The starting design is a 122-residue nanobody that sits across helices and strands of a bacterial nuclear transport factor 2 family protein.

Target: MTRTEAFEKAWRLAMKGDFTLVDEIYHPDYKATDVTTGIEHNLADDKAVVSSFAEEVTIGPYKTLSESENSLQVHPFSRFKNKEIFNSGKTSITYKEGKIVTQTSTMEDLDYDPSEGQDWNWEDYE

Starting binder: EVQLQASGGGLVQAGGSLRLSCAASGSSPILVIMAWYRQSPGKERELVAKSAGAIISYADSVKGRFTISNDAAKNTVDLQMNSLKPEDTAVYYCNAIYYKNPNPSSNAENVWGQGTQVTVSS

The two are predicted to dock like this:
């Protein structure tokens, strides 16, 4: 299983209330930082955020943007289930001892459906 | 937009208690992380208490004396302050971080309430 596949699976299960893989893949020293605001999050904060959206949002596919020995950058998509609101982003991840130790993300609102004309459908990820 | 209104400050003698309340209003995305900060004259604003879902944390200087709680039905977060000391004298600010999507640490926005003065006399 690639690191992108492990990351996607962990958070897709987390959206369903199963944090077993999240707890496995994250390093105890983990910190996330919002690069625009400087706000720092620990893993408990991240779980709270994901749990708050679990009923409203579908997470789409993750694509690998870049990968090195101790880093990974992925491209997530999401939509609100009952609205035509779509997001995409970039998440940069670093590793320590084979586990995720830092994470930073940027996100943008889309005024179009990113699945349109692509080889995937939102229903595949619900 | 989310707006926060803090209340409950005042003058109290050392050893006394106060309850601060922070009410959220306006149309909003999901408010996930709520906190109380304080700022004494000549010092930087410091975190007092933080609630992130079921996880609650406190500054060492207030552990055992202060309790943060929230009421989702009323959209409020309260800070119960017991055994107050003159060192707790400060302007107290409530803070919320809200999110537009489930990706952690992305597009978070801070919302700050106006401060409420707490003065603890000896």
């Amino acid at each position: 299983m690639t690191r992108t596949e492990a990351f996607e699976k962990a958070w897709r299960l987390a959206m369903k209330g199963d944090f077993t893989l999240v707890d496995e893949i994250y390093h105890p020293d983990y910190k996330a930082t919002d690069v625009t605001t400087g706000i720092e999050h620990n893993l408990a904060d991240d779980k709270a955020v994901v749990s708050s959206f679990a009923e409203e949002v579908t997470i789409g596919p993750y694509k690998t943007l870049s990968e090195s020995e101790n880093s990974l950058q992925v491209h997530p998509f999401s939509r609100f289930k009952n609205k035509e609101i779509f997001n995409s982003g970039k998440t940069s991840i670093t590793y320590k001892e084979g586990k995720i130790v830092t994470q930073t993300s940027t996100m943008e609102d889309l005024d179009y459906d990113p699945s349109e004309g692509q080889d995937w459908n939102w229903e595949d990820y619900e | 937009e989310v707006q926060l209104q803090a209340s409950g400050g005042g003058l109290v003698q050392a050893g006394g208690s106060l309850r601060l309340s922070c009410a959220a209003s306006g149309s909003s995305p999901i408010l996930v992380i709520m906190a109380w900060y304080r700022q004494s004259p000549g010092k930087e604003r410091e975190l007092v208490a933080k609630s992130a879902g079921a996880i609650i944390s406190y500054a060492d200087s207030v552990k055992g004396r202060f309790t943060i709680s929230n009421d989702a039905a009323k959209n409020t977060v309260d800070l119960q302050m017991n055994s107050l000391k003159p060192e707790d004298t400060a302007v107290y600010y409530c803070n919320a971080i809200y999110y537009k999507n489930p990706n952690p640490s992305s597009n978070a926005e801070n919302v700050w309430g106006q401060g409420t003065q707490v003065t603890v006399s000896s």

Numbering runs sequentially along each chain, without an antibody scheme. CDR1 and CDR2 rest on the target helix spanning A44 to F53, where binder K50 forms a salt bridge with target D45. CDR3 supplies most of the interface, reaching target D34, I39, H41, F53 and M107. All structures and binding changes here come from computational prediction, not measurement. Each step modifies the best design so far, called the template.

## Step 1: V32P

Binder V32, in CDR1, rests against target A48 and V49. The V32P variant is predicted to gain affinity and becomes the template. Proline keeps both contacts and adds target S52, although binder N107 slips off target M107. Its compact ring probably fits the helix surface while steadying the loop.

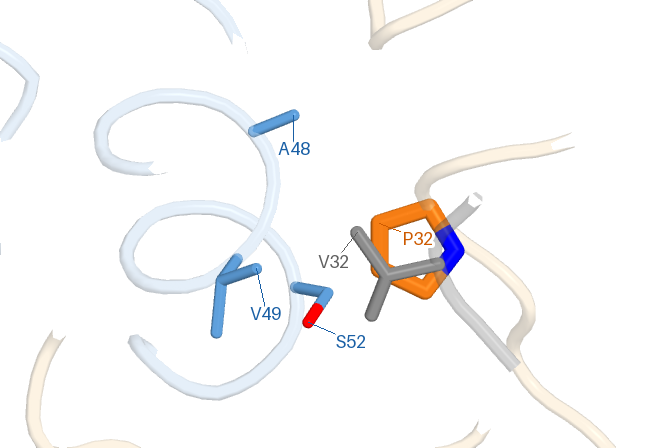
V32P beside target A48, V49 and S52, with the old side chain gray, the new one orange and target residues blue. Each close-up shows one of several predicted models, with close polar atoms joined by dashes; only those that persist from model to model count as bonds in the text.

## Step 2: K100W and E109I

In CDR3, K100 grazes target F53 and F80, and E109 grazes target I39. In the K100W/E109I variant, the modelled interaction is greatly weakened, and the pair is dropped. No reliable pose emerges, so contacts cannot show whether added bulk or lost charge is responsible.

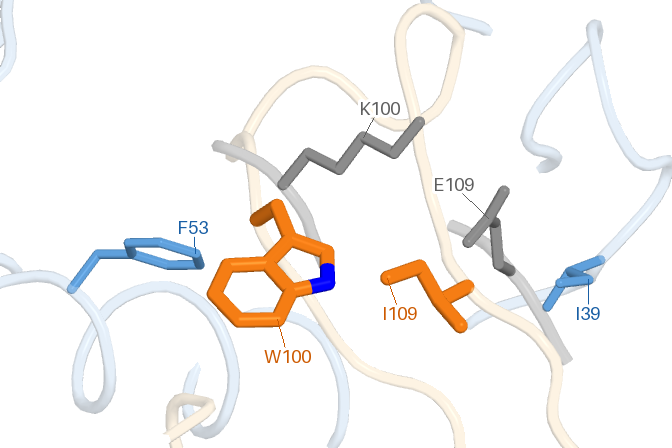
K100W and E109I overlaid on the template's pose, near target I39 and F53.

## Step 3: P32R

Binder P32 lies against target A48, V49 and S52. With P32R, predicted binding suffers badly, so proline stays. The variant cannot be placed with confidence, perhaps because a long, charged side chain suits this close, largely nonpolar patch poorly.

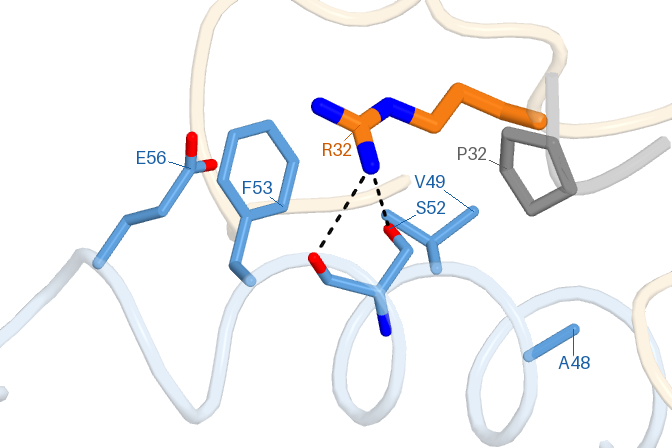
P32R with target A48, V49, S52, F53 and E56.

## Step 4: S105T and A108S

In CDR3, S105 skims several target residues, including A32 and the target's own S105, while A108 hydrogen-bonds through its backbone to target D34. Together, S105T and A108S are predicted to benefit binding, and both enter the template.

T105 packs against target A32 and hydrogen-bonds to target S105. S108 keeps the backbone bond and adds hydrogen bonds to target D34 and T37, and binder N107 regains target M107. The added methyl and hydroxyl could each help, but their effects are not separated.

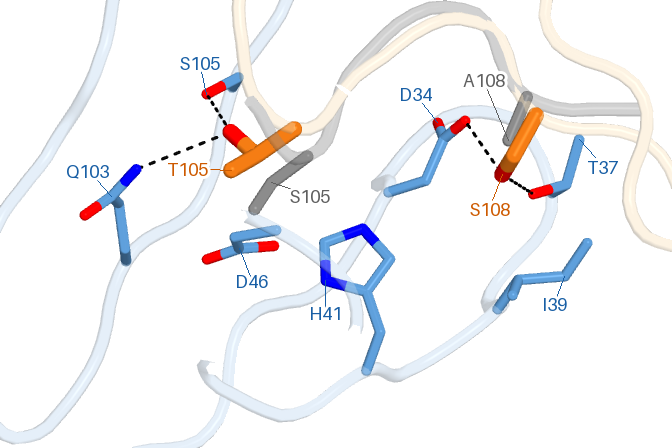
S105T and A108S among target residues including D34, T37 and S105.

## Step 5: P32V

Restoring valine removes the binder proline that meets target A48, V49 and S52. P32V is expected to lower affinity sharply and is not kept. No dependable pose is found. Lost loop rigidity may contribute, but the size of the drop is unexplained, since the starting design docks with valine here.

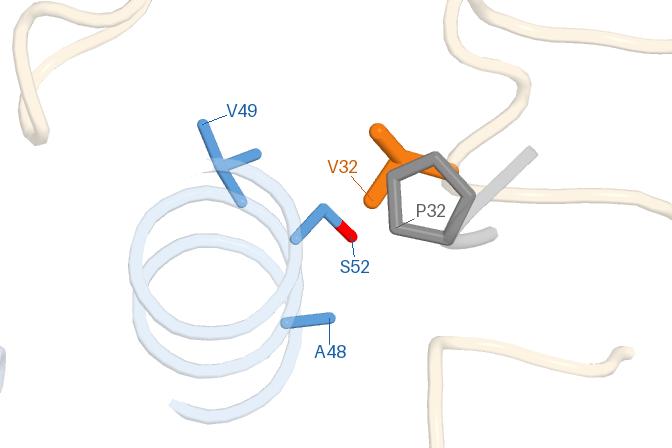
P32V next to target A48, V49 and S52.

## Step 6: Y99W and T105Y

Binder Y99 leans on target V49 and F53, and T105 engages target A32 and S105. The Y99W/T105Y variant loses predicted affinity, leaving the template unchanged. W99 keeps its neighbors and adds target H41, whereas Y105 trades threonine's packing and hydrogen bond for contact with target Q103. That trade is a plausible cost, though tryptophan may share the blame.

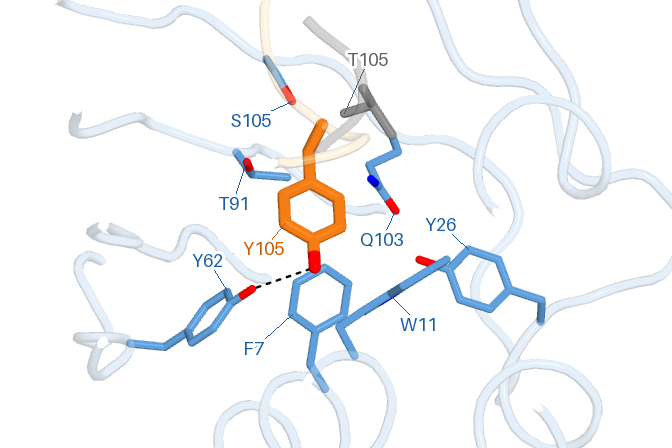
T105Y with target residues including T91, Q103 and S105.

## Step 7: G53L

Binder G53, in CDR2, only brushes target A48. In the G53L variant, the computed interaction is roughly preserved, and the template keeps glycine. Leucine settles against A48 and binder P104 picks up target H41, but binder N107 loses target M107. These small changes may cancel.

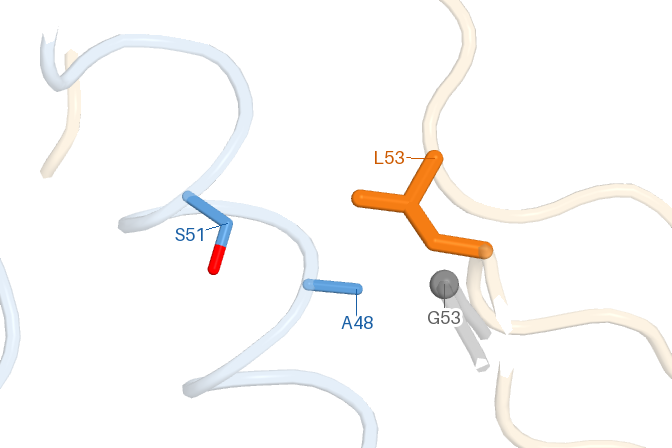
G53L near target A48 and S51.

## Step 8: I30R

In the current template, I30 of CDR1 makes only glancing contact with target S52. With I30R, predicted binding improves, and arginine is carried forward. It lies against target F53 and forms a salt bridge with target E56, suggesting that both its long stem and its charge are useful. Elsewhere, binder P102 gains target M15 and P104 gains target H41, while N107 loses target M107.

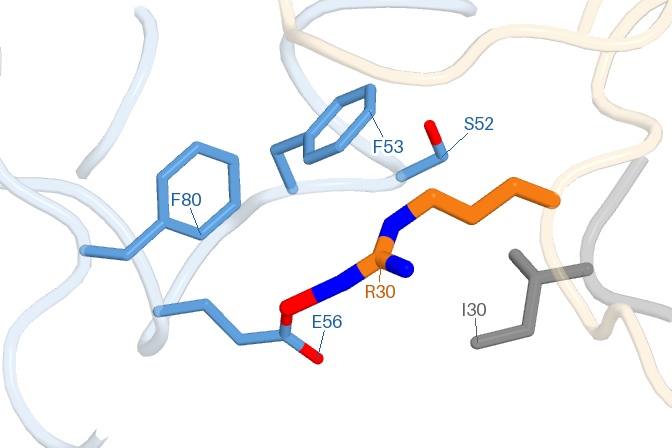
I30R with target S52, F53, E56 and F80.

## Step 9: P32V and N101G

Binder P32 contacts target A48, V49 and S52, while N101 in CDR3 lightly touches target V49, F53, F80 and M107. Combined, P32V and N101G are predicted to be detrimental, and neither is retained. Valine reaches the same residues as proline, but G101 no longer brushes M107, and binder P102 loses target M15. Both replacements allow more backbone freedom, which may make the bound shape harder to hold.

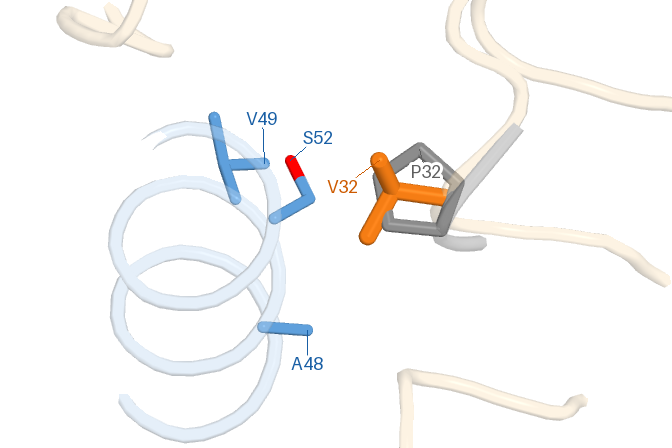
P32V alongside target A48, V49 and S52.

## Step 10: I55V and P104L

Binder I55, in CDR2, sits on target A44, and P104, in CDR3, on target H41, D46 and V49. I55V with P104L is expected to leave affinity about intact, so the template stands. Valine still reaches A44, leucine retains only D46, and binder P102 loses target M15. The lost contacts seem either minor or compensated.

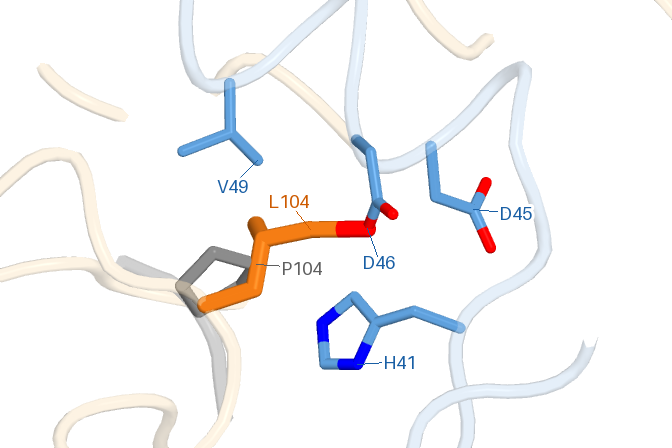
P104L with target H41, D45, D46 and V49.

## Step 11: P32F and I97Y

Binder P32 faces target A48, V49 and S52, and I97 in CDR3 meets target I39. The P32F/I97Y variant is predicted to lose a great deal of affinity and is discarded. It has no trustworthy pose. An aromatic ring could crowd either site, but neither replacement is tested alone.

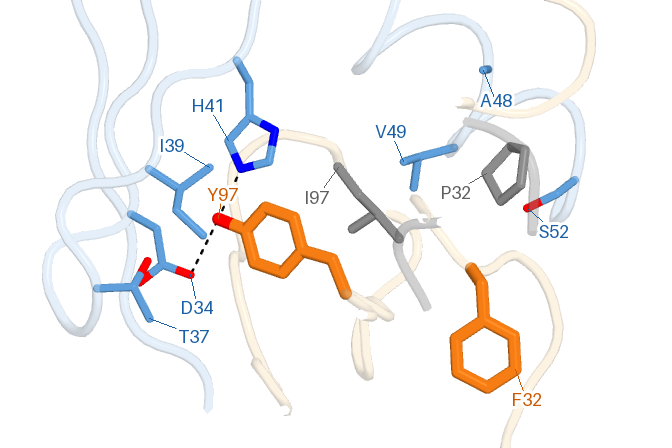
P32F and I97Y with target residues including I39, A48, V49 and S52.

## Step 12: T105S and N107S

Binder T105 touches target A32 and T104 and hydrogen-bonds to target S105, while the backbone of binder N107 bonds to target D34. In the T105S/N107S variant, the modelled interaction is essentially preserved, and the template is unchanged. Serine at 105 keeps only the T104 contact, so threonine's extra contacts appear dispensable here. S107 retains the D34 bond, as is reasonable for a backbone interaction.

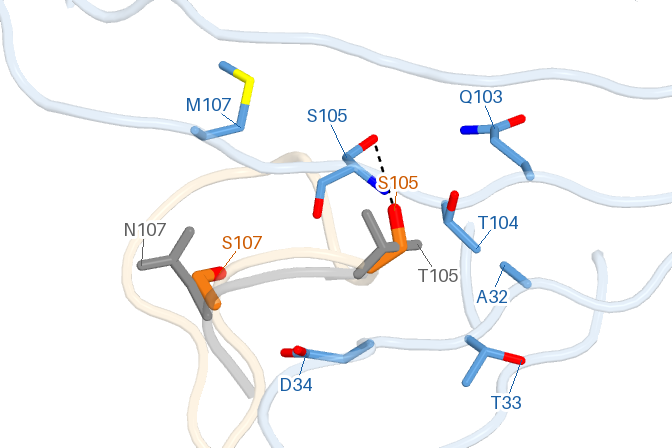
T105S and N107S near target A32, D34, T104 and S105.

## Step 13: A54G

Binder A54, in CDR2, has no consistent contact with the target. With A54G, predicted binding is practically unaffected, and alanine stays. Glycine makes no lasting contact either, so the methyl group probably contributes little.

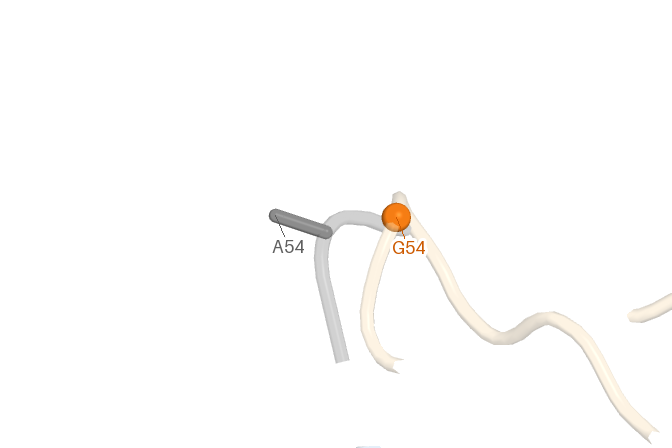
A54G, with no target residue close enough to be drawn.

## Step 14: I56T and N101Y

Binder I56, in CDR2, has no stable target partner, and N101 only skims target V49, F53, F80 and M107. I56T and N101Y together are predicted to be beneficial, and both join the template.

Y101 packs against target N87, M107 and E108 and hydrogen-bonds to both the backbone and side chain of target D109. T56 still has no partner. The contacts suggest a role for tyrosine's ring and hydroxyl, but an indirect effect of I56T cannot be excluded.

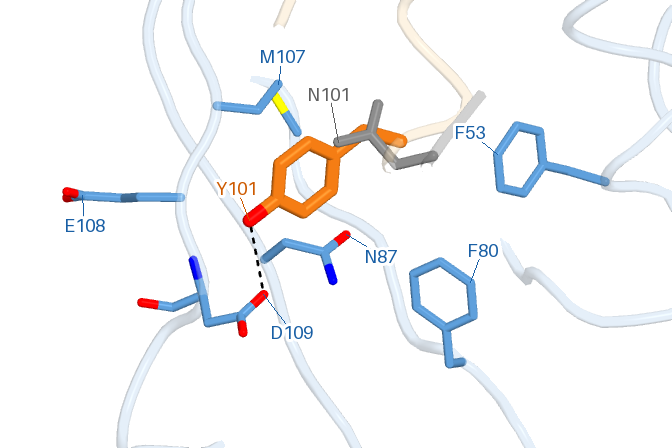
N101Y with target residues including N87, M107, E108 and D109.

## Step 15: P102F and T105F

Binder P102 rests on target M15 and F53, while T105 meets target A32 and T33 and bonds to the backbone of target S105. P102F with T105F is expected to lower affinity, and both are set aside.

F102 adds target V57, I59 and S78, while F105 exchanges threonine's contacts for target D46. Binder R30 gains a hydrogen bond to the target S52 backbone, and K100 a salt bridge with target D109. Losing proline's rigidity or placing a nonpolar ring beside an aspartate may outweigh these gains.

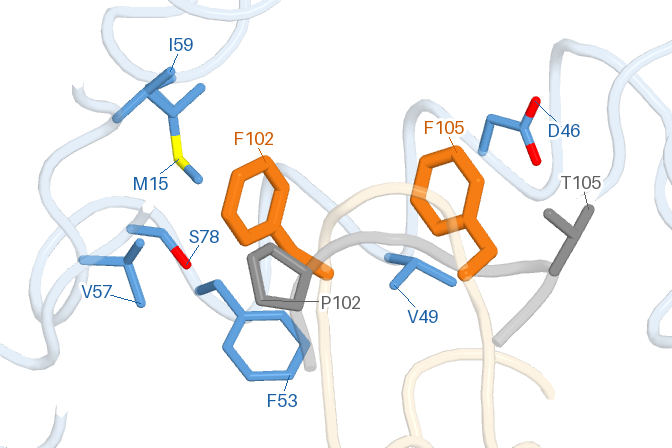
P102F and T105F with target residues including M15, D46, F53 and V57.

## Step 16: Y101K

Binder Y101 lies against target N87, M107 and E108 and hydrogen-bonds to target D109. The Y101K variant loses predicted affinity, so tyrosine remains. Lysine keeps M107 and E108 and forms a salt bridge with D109, but gives up N87 and the D109 backbone bond. Binder S106 also loses its bond to the target M107 backbone, though R30 gains one to the target S52 backbone and P102 reaches target F80. Charge pairing apparently does not make up for tyrosine's fit.

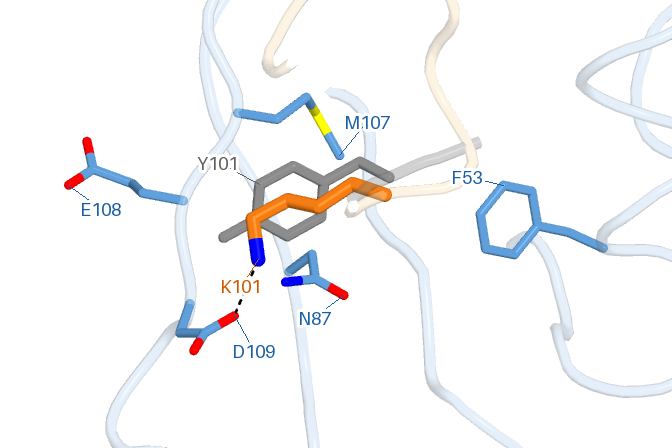
Y101K with target F53, N87, M107, E108 and D109.

## What the target wants

The best design is the template from step 14, carrying I30R, V32P, I56T, N101Y, S105T and A108S. It is predicted to bind far better than the start, with a confidently modelled interface.

Final binder: EVQLQASGGGLVQAGGSLRLSCAASGSSPRLPIMAWYRQSPGKERELVAKSAGAITSYADSVKGRFTISNDAAKNTVDLQMNSLKPEDTAVYYCNAIYYKYPNPTSNSENVWGQGTQVTVSS

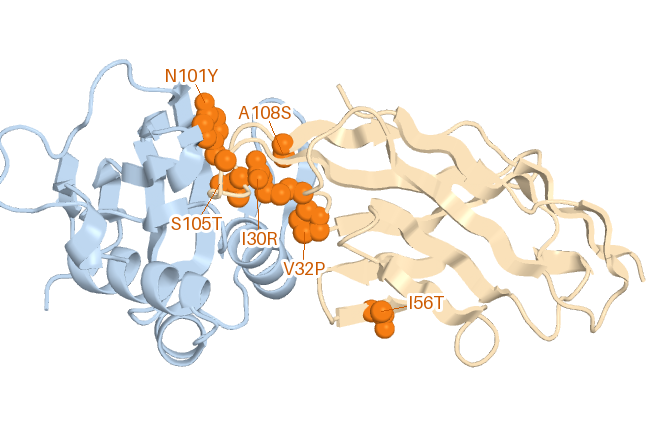
The final complex, with the target pale blue, the binder pale orange and side chains that differ from the start as orange spheres.

Along the target helix, the predictions favor a compact proline at binder position 32 and an arginine at 30 that reaches target F53 and E56. Binder I33 and K50 engage target D45, though neither is varied.

In CDR3, they favor tyrosine at 101, facing target M107 to D109, and small hydroxyl-bearing residues at 105 and 108 against the target strands. Binder I97, Y99 and P102 supply nonpolar packing, while the backbone at 107 and 108 holds target D34. Binder positions 53, 54, 55, 104 and 107 tolerate the replacements tried.

The predictions argue against giving up P32 or putting lysine at 101. Every variant that introduces a larger aromatic residue at 32, 97, 99, 100, 102 or 105 also fares worse, although those replacements come in pairs and their individual costs remain uncertain.